# Shaping a minibinder against a HypC/HybG/HupF chaperone

The target, a HypC/HybG/HupF family hydrogenase formation chaperone from Pseudomonadota: MCIGIPMQLVEPRGEMAVCQGMGRTALVDLMLVGEQPVGSWLLVFLDTAREVLTAEHARQINDALLAVNLAMQGETQLDDLFADLVNREPQLPAFLR

The starting minibinder, 63 residues long: MSEEEYYEAVAGFIDLLKLILGPELAREFERRMEEAEREGPWSDPREQLRRAIEIAVDILRRA

Backbone model:
Amino acid sequence: MCIGIPMQLVEPRGEMAVCQGMGRTALVDLMLVGEQPVGSWLLVFLDTAREVLTAEHARQINDALLAVNLAMQGETQLDDLFADLVNREPQLPAFLR
Amino acid sequence: MSEEEYYEAVAGFIDLLKLILGPELAREFERRMEEAEREGPWSDPREQLRRAIEIAVDILRRA
């Protein structure tokens, strides 16, 4: 499964960088975004940084990934995923906050 | 929060799903979302959100 995930730049390696995110460490190609400082958040797809993210945008993507992963694991329980939303009107679901 | 703010949050979440899917699968996601909207009116943003997640999951399982 090839999806975009946010990863944070830990150590520059020339045109590449060591990055961490989603419990993984990877050597990420920076060709499309250029050199970035340590601590930069990157949207990584197929070990290539596609764009630079703000910390808030990275957090939002991580929350969306959590929701997707929960839905994939409990497809017969999709109504349970949304039960918190219905019972907590007018609040946003936890995975959108 | 207001209903308008909730609709905006759902729209923002759908944009995040497209980033996760990547450009090729995002086009398929958009096509299926448009098809679902033509099948009937969705007045409840929670149903829109649920459908968006269902479509994204189905796409990812087939990829």
């Amino acid at each position: 499964m090839c999806i975009g995930i946010p990863m944070q730049l830990v150590e520059p390696r020339g045109e590449m960088a060591v990055c961490q995110g989603m419990g993984r460490t990877a050597l990420v190609d920076l060709m499309l975004v250029g050199e970035q400082p340590v601590g930069s958040w990157l949207l990584v797809f197929l070990d290539t940084a596609r764009e630079v993210l703000t910390a808030e945008h990275a957090r939002q993507i991580n929350d969306a990934l959590l929701a997707v992963n929960l839905a994939m694991q409990g497809e017969t329980q999709l109504d349970d995923l949304f039960a918190d939303l219905v019972n907590r009107e007018p609040q946003l679901p936890a995975f959108l906050r | 929060m207001s209903e308008e703010e909730y609709y905006e949050a759902v729209a923002g979440f759908i944009d995040l799903l497209k980033l996760i899917l990547g450009p090729e699968l995002a086009r398929e996601f958009e096509r299926r979302m448009e098809e679902a909207e033509r099948e009937g009116p969705w007045s409840d943003p929670r149903e829109q959100l649920r459908r968006a997640i269902e479509i994204a999951v189905d796409i990812l399982r087939r990829a």

The site on the target is mostly hydrophobic. It includes the N-terminal loop from M1 to G4, strand residues L43 and F45, and a helical face bearing I61, A64, L65, V68 and M72. A further helical stretch presents L78, L81, F82, L85 and V86 beside the acidic D79.

All structures and effects here are computed, with each outcome judged by a structure prediction model's interface score and nothing measured in a lab. Every swap is in the binder, and each variant is built on and compared with the baseline, the best design up to that point.

## The F82 patch and the pocket beside the target's N-terminus

What does L49->F do in the binder's third helix?

It is predicted to strengthen binding, and it enters the baseline. L49 lies against target F82 and P93, whereas F49 meets L81, F82 and L85, a hydrophobic patch that plausibly suits a broad ring. The change reaches further, too: binder R46 gains a salt bridge to target D79, binder M1 and A9 leave target L92, and binder F13 leaves target F95. The benefit may come from this whole shift away from the target's tail.

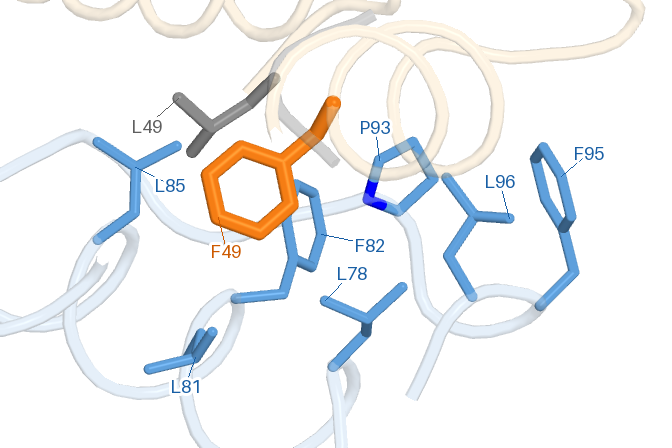
The L49->F swap, with the old side chain in gray, the new one in orange and target residues, including L81, F82, L85 and P93, in blue. Dashes in these pictures mark polar contacts in a single prediction; the discussion ignores those that don't recur across predictions.

How does I20->L fare in the first helix?

This variant scores far below the baseline and is dropped. Binder I20 nestles among target I3, I61, A64 and L65, while its backbone hydrogen-bonds to that of G4. Leucine keeps all of this except the contact with I61. Since the two side chains are equal in size and similarly greasy, the pocket appears to care about where they branch.

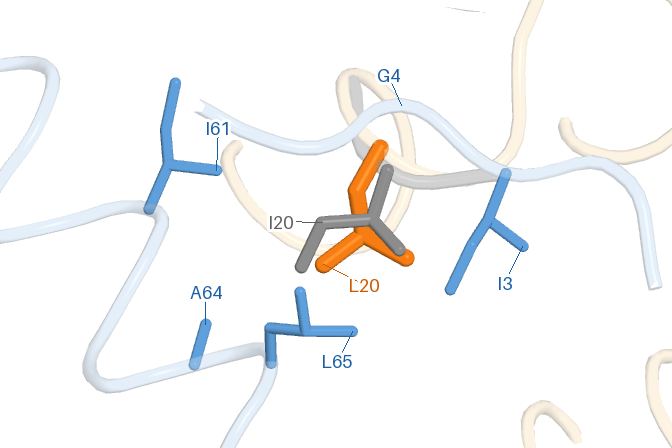
I20->L amid target I3, G4, I61, A64 and L65.

What comes of L19->I/A56->V, in the first and third helices?

The pair is predicted to bind more tightly, and both swaps are kept. Binder L19 only grazes its target neighbors, but I19 settles against target L43 and I61. Binder A56 has no lasting contact, and V56 just brushes target V68. Firmer hydrophobic packing at position 19 is a plausible explanation, although neither swap is tested alone.

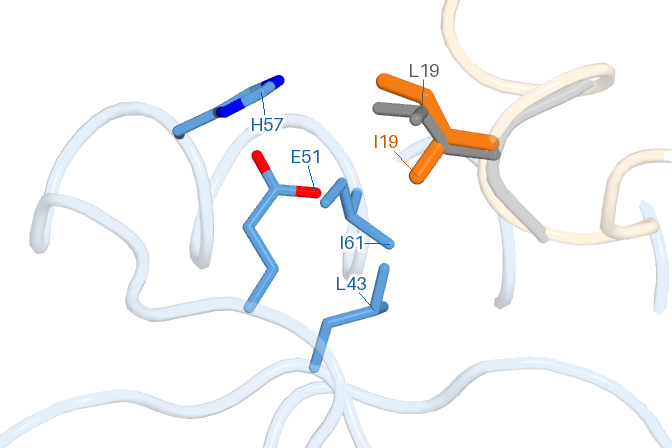
L19->I beside target L43, E51, H57 and I61.

With I19 now next door, what does I20->L do?

It is again predicted to bind far more weakly, so I20 stays. Leucine once more keeps the backbone bond to target G4 and loses I61, and this time binder I19 also comes off target L43. A poor fit at position 20 seems to unsettle its neighbor.

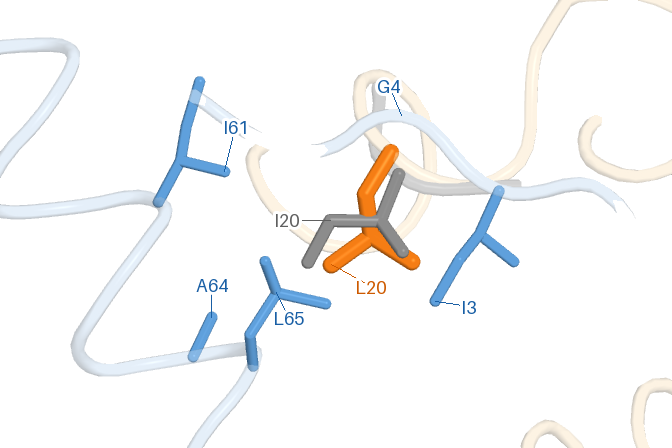
I20->L on the updated baseline, with target I3, G4, I61, A64 and L65.

## The edges at V86 and M72

What happens with M1->N/Y6->W, at the binder's N-terminus and early in its first helix?

The variant scores about level with the baseline, and neither swap is retained. Binder M1 and Y6 both rest on target V86. N1 gives up that contact, while the larger W6 spans target F82 and V86. A loss and a gain may cancel, or both may matter little.

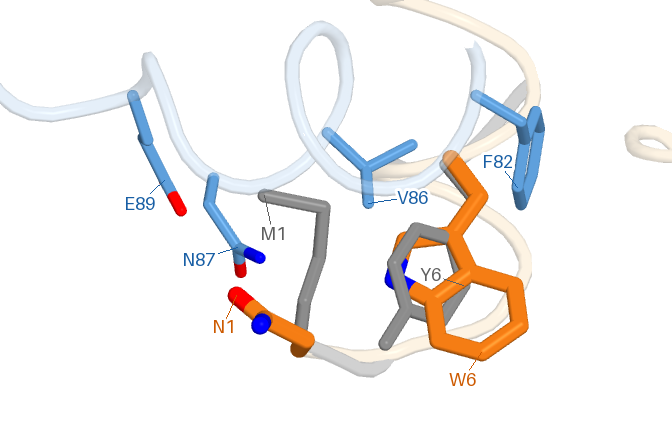
M1->N/Y6->W near target F82, V86, N87 and E89.

How does the third helix take L60->I?

Predicted binding is essentially unchanged, and L60 remains. Leucine touches target M1 and M72, while isoleucine touches I3 and M72. Trading one hydrophobic partner for another looks like an even exchange here.

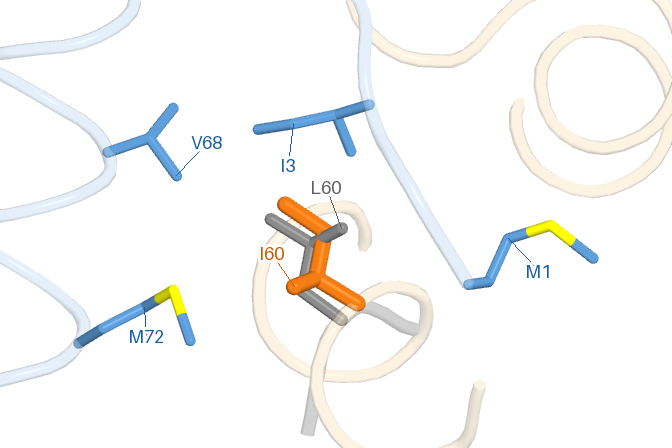
L60->I with target M1, I3, V68 and M72.

## The hydrophobic middle of the site

What is the effect of I53->Y, midway along the third helix?

By the score it is far inferior, and it is discarded. Binder I53 sits against target L78. With tyrosine the binder adopts a different pose, in which Y53 hydrogen-bonds to the backbone of target G4 and contacts I61, A64, L65 and L85. Much of that surface belongs to binder I20 in the baseline, so the new contacts probably come at the price of a better arrangement.

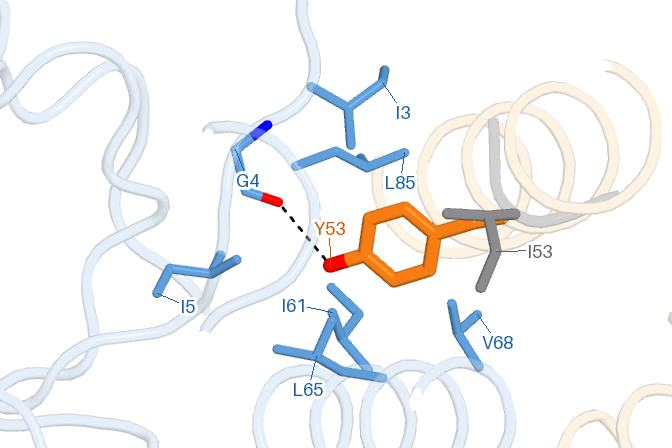
I53->Y, with the old binder laid onto the new pose, among target residues including G4, I61, L65 and L85.

What does I20->S do in the first helix?

It is predicted to weaken binding greatly, and the baseline stands. Serine retains target I3 and the backbone bond to G4 but loses I61, A64 and L65. Binder F13, L16 and L60 also lose target A67, A64 and M1, respectively, although binder V56 gains target V68. A small polar side chain presumably leaves the greasy pocket underfilled, and the backbone bond does not make up for it.

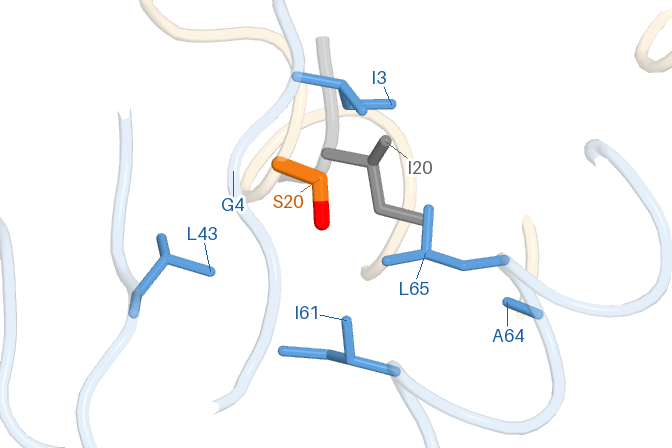
I20->S surrounded by target I3, G4, L43, I61, A64 and L65.

## Around F82, L85 and V86

Where does A9->Y, in the first helix, leave the design?

It scores below the baseline, so alanine is kept. Binder A9 only skims target L85, whereas Y9 reaches F82, L85, V86 and E89 and hydrogen-bonds to the L85 backbone. Meanwhile binder F13 loses target L85, and the salt bridge to target D79 passes from binder R46 to R50. The bulky ring may displace useful packing, a reminder that a residue can gain contacts while the design loses ground.

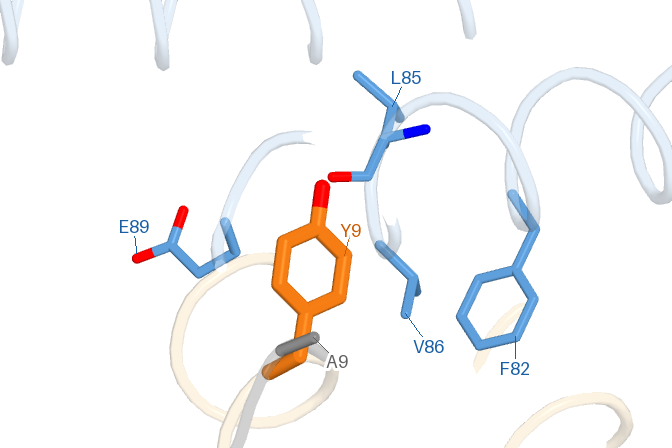
A9->Y facing target F82, L85, V86 and E89.

What about Y6->E/F49->L, which adds a charge to the first helix and restores leucine in the third?

The two together leave predicted binding about the same and are not carried forward. Binder E6 keeps target V86 and adds F82. L49 holds the ring's partners, target L81, F82 and L85, and adds L78, while binder I53 gains target L81. Leucine may be adequate in this setting, or glutamate may offset the loss of the ring; the variant cannot separate the two.

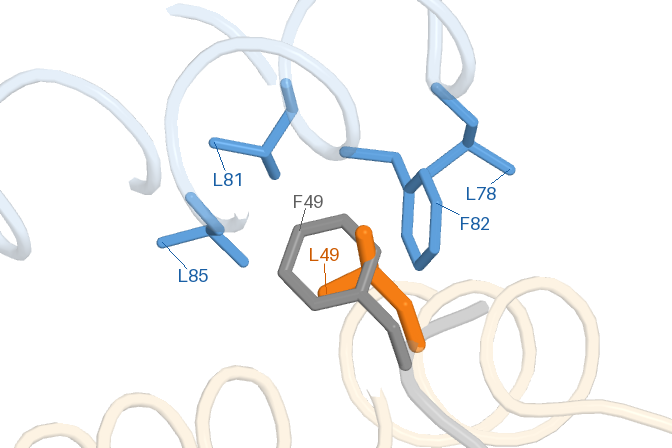
F49->L against target L78, L81, F82 and L85.

How does Y6->Q fare on its own?

It is superior by the score and becomes part of the baseline. Tyrosine and glutamine both lie against target V86, so the contacts do not explain the gain. They do suggest that this contact needs no aromatic ring.

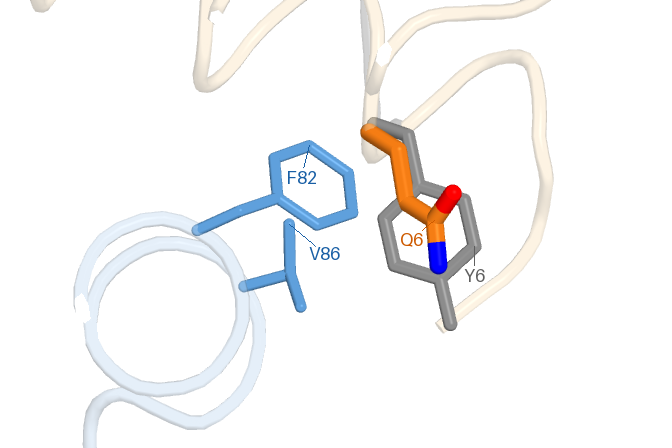
Y6->Q next to target F82 and V86.

What follows from F13->L, in the middle of the first helix?

The variant is predicted to bind more weakly and is set aside. Binder F13 stretches across target A64, A67 and L85, linking two helical parts of the site. Leucine keeps A64 and L85 but misses A67, while binder V56 picks up target V68. Small alanines leave a shallow surface that a wide ring probably covers better.

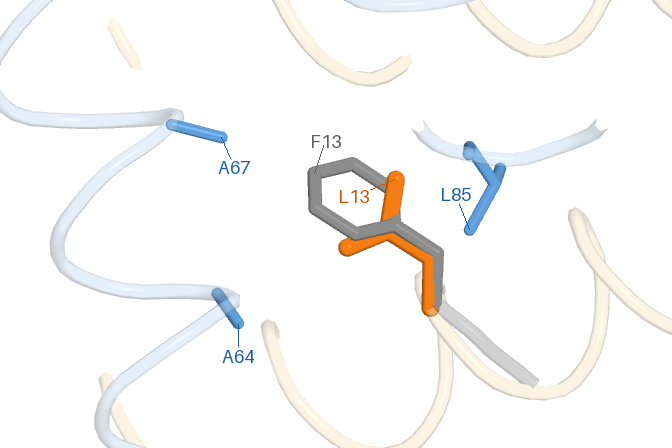
F13->L with target A64, A67 and L85.

What does M1->W do at the binder's tip?

It scores far below the baseline, and methionine stays. Binder M1 leans on target V86; tryptophan keeps that contact, hydrogen-bonds to the V86 backbone and reaches target E89. These contacts do not account for so large a drop. Bulk at the tip may be unwelcome, since the earlier variant carrying the smaller asparagine, alongside W6, shows no such penalty.

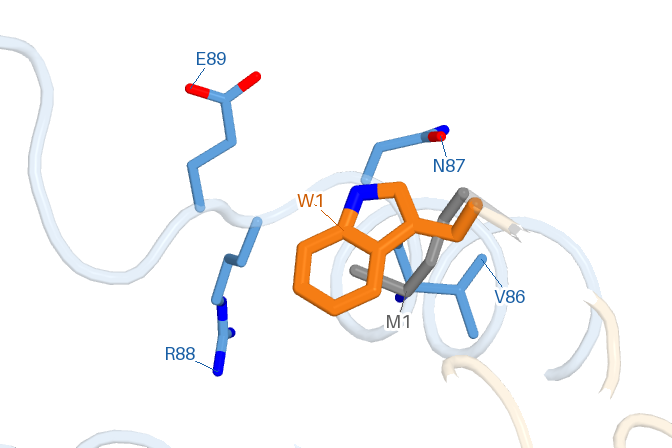
M1->W alongside target V86, N87, R88 and E89.

## The M72 edge and the binder's connecting loop

How does L60->I behave now that the baseline carries Q6?

It again makes little difference to predicted binding and is not adopted. Binder I60 holds target M72 but loses target M1. Elsewhere, binder V56 gains target V68, while binder L16 and V57 lose target I61 and A71, respectively. Both tests preserve the M72 contact, which either aliphatic side chain seems able to supply.

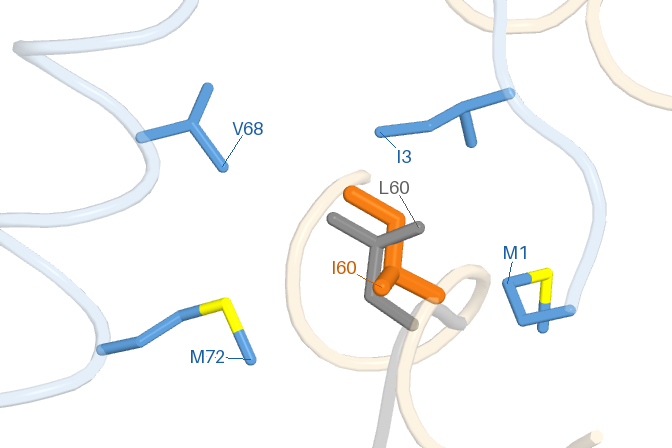
L60->I in the Q6 design, near target M1, I3, V68 and M72.

What is the result of S43->K, in the loop before the third helix?

The variant scores on a par with the baseline, which keeps serine. Neither side chain makes a stable contact with the target, so the added positive charge likely faces solvent.

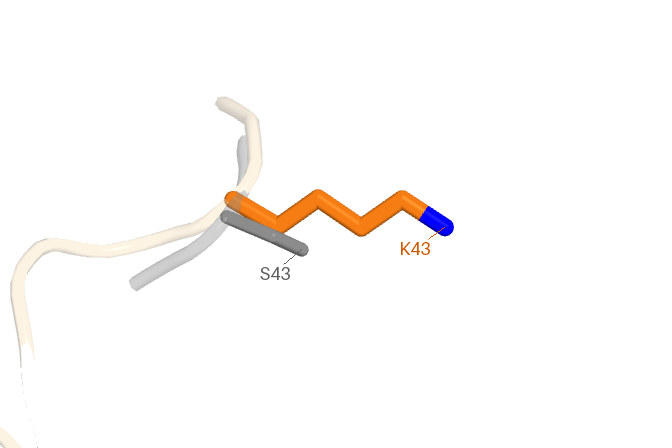
S43->K, with no target residue near enough to draw.

## The surroundings of D79 and F82

How does the first helix respond to V10->N?

Predicted binding holds roughly steady, and V10 is retained. Valine rests against target F82, while the polar asparagine makes only glancing contact with F82 and L85. Binder Q6 now reaches target F82, which may compensate for the lost packing.

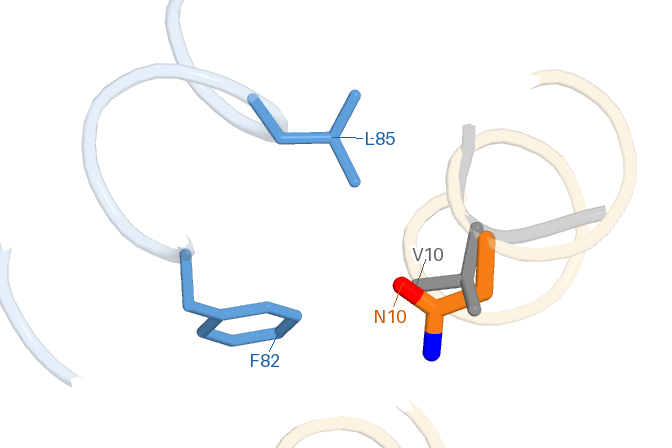
V10->N beside target F82 and L85.

What does R46->M do near the start of the third helix?

It is comparable by the score, so arginine remains. Binder R46 pairs with target D79 and lies along F82. Methionine cannot form a salt bridge, but it contacts target L78, D79 and F82, and binder R50 takes over the pairing with D79. Because a bridge survives, this variant does not show whether the design could do without one.

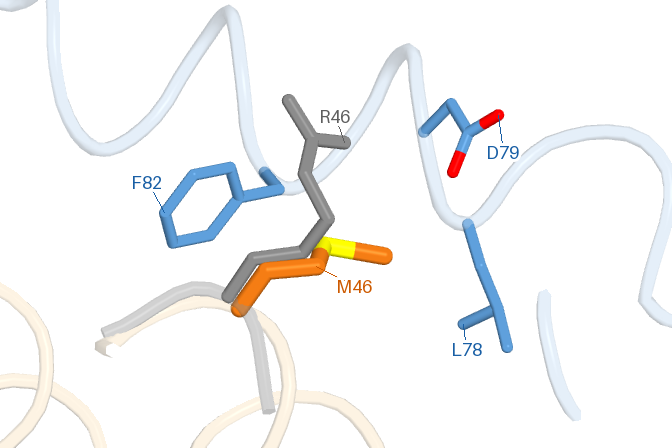
R46->M with target L78, D79 and F82.

And P41->A, in the loop leading to that helix?

The score hardly moves, and the swap is not kept. Neither proline nor alanine engages the target consistently. Proline restricts the backbone, but the modelled interface does not appear to depend on that stiffness.

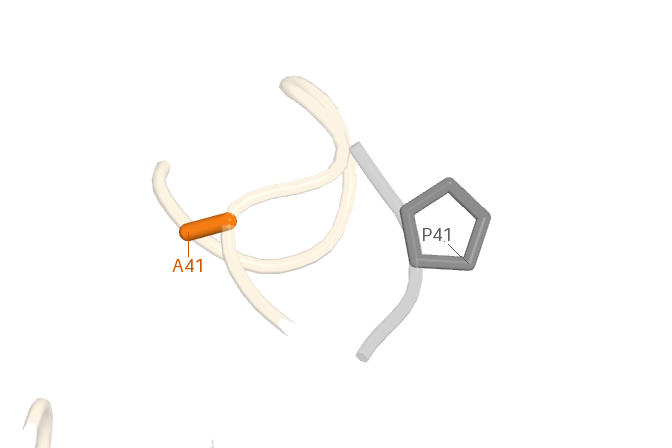
P41->A, with the old binder laid onto the new pose and no target residue within drawing range.

What happens with Q6->V in the first helix?

It is predicted to weaken binding, so glutamine stays. Valine keeps target V86 and adds F82, while binder P45 loses its contact with F82. That loss, or valine's modest tendency to form helices, could contribute. Reaching F82 is unlikely to be the problem in itself, as W6 and E6 both do so in paired variants that match their baseline.

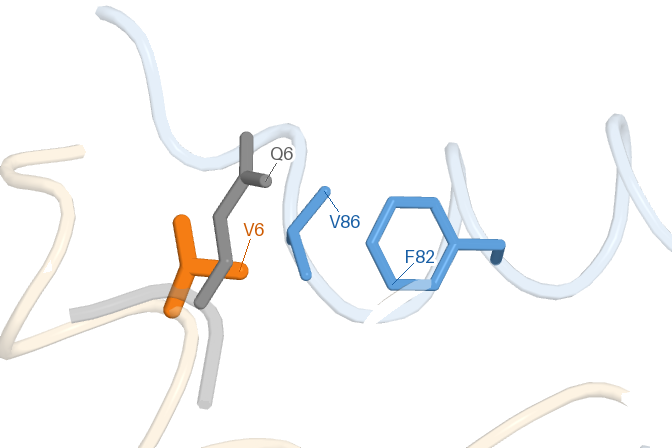
Q6->V near target F82 and V86.

## The interface as a whole

The best design carries L49->F/L19->I/A56->V/Y6->Q. It scores far above the starting design, and its interface is predicted with confidence.

Its sequence: MSEEEQYEAVAGFIDLLKIILGPELAREFERRMEEAEREGPWSDPREQFRRAIEIVVDILRRA

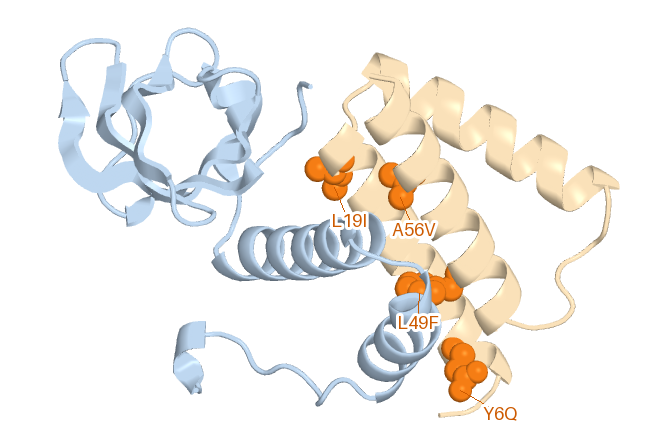
The whole final complex, with the target in pale blue, the binder in pale orange and the side chains that differ from the start as orange spheres.

What does this target want from a binder?

The predictions favor closely fitted hydrophobic side chains on two helices. On the first, binder position 20 prefers isoleucine, which fills the pocket of target I3, I61, A64 and L65 while its backbone bonds to G4. Position 13 prefers a phenylalanine spanning target A64, A67 and L85. Binder L16 and I19 extend this surface, although I19 shares its credit with V56.

On the third helix, the predictions favor a large hydrophobic residue at 49 against target L81, F82 and L85, with phenylalanine ahead of leucine in the only direct comparison. Isoleucine at 53 covers target L78, and either leucine or isoleucine at 60 serves target M72. An arginine at binder 46 or 50 can pair with target D79.

At the rim, the predictions favor glutamine at binder position 6 and a small residue at 9, while position 10 and loop positions 41 and 43 tolerate the swaps tried. They argue against leucine or serine at 20, leucine at 13, valine at 6, and the bulky aromatics tried at 1, 9 and 53, even where those rings add contacts and hydrogen bonds.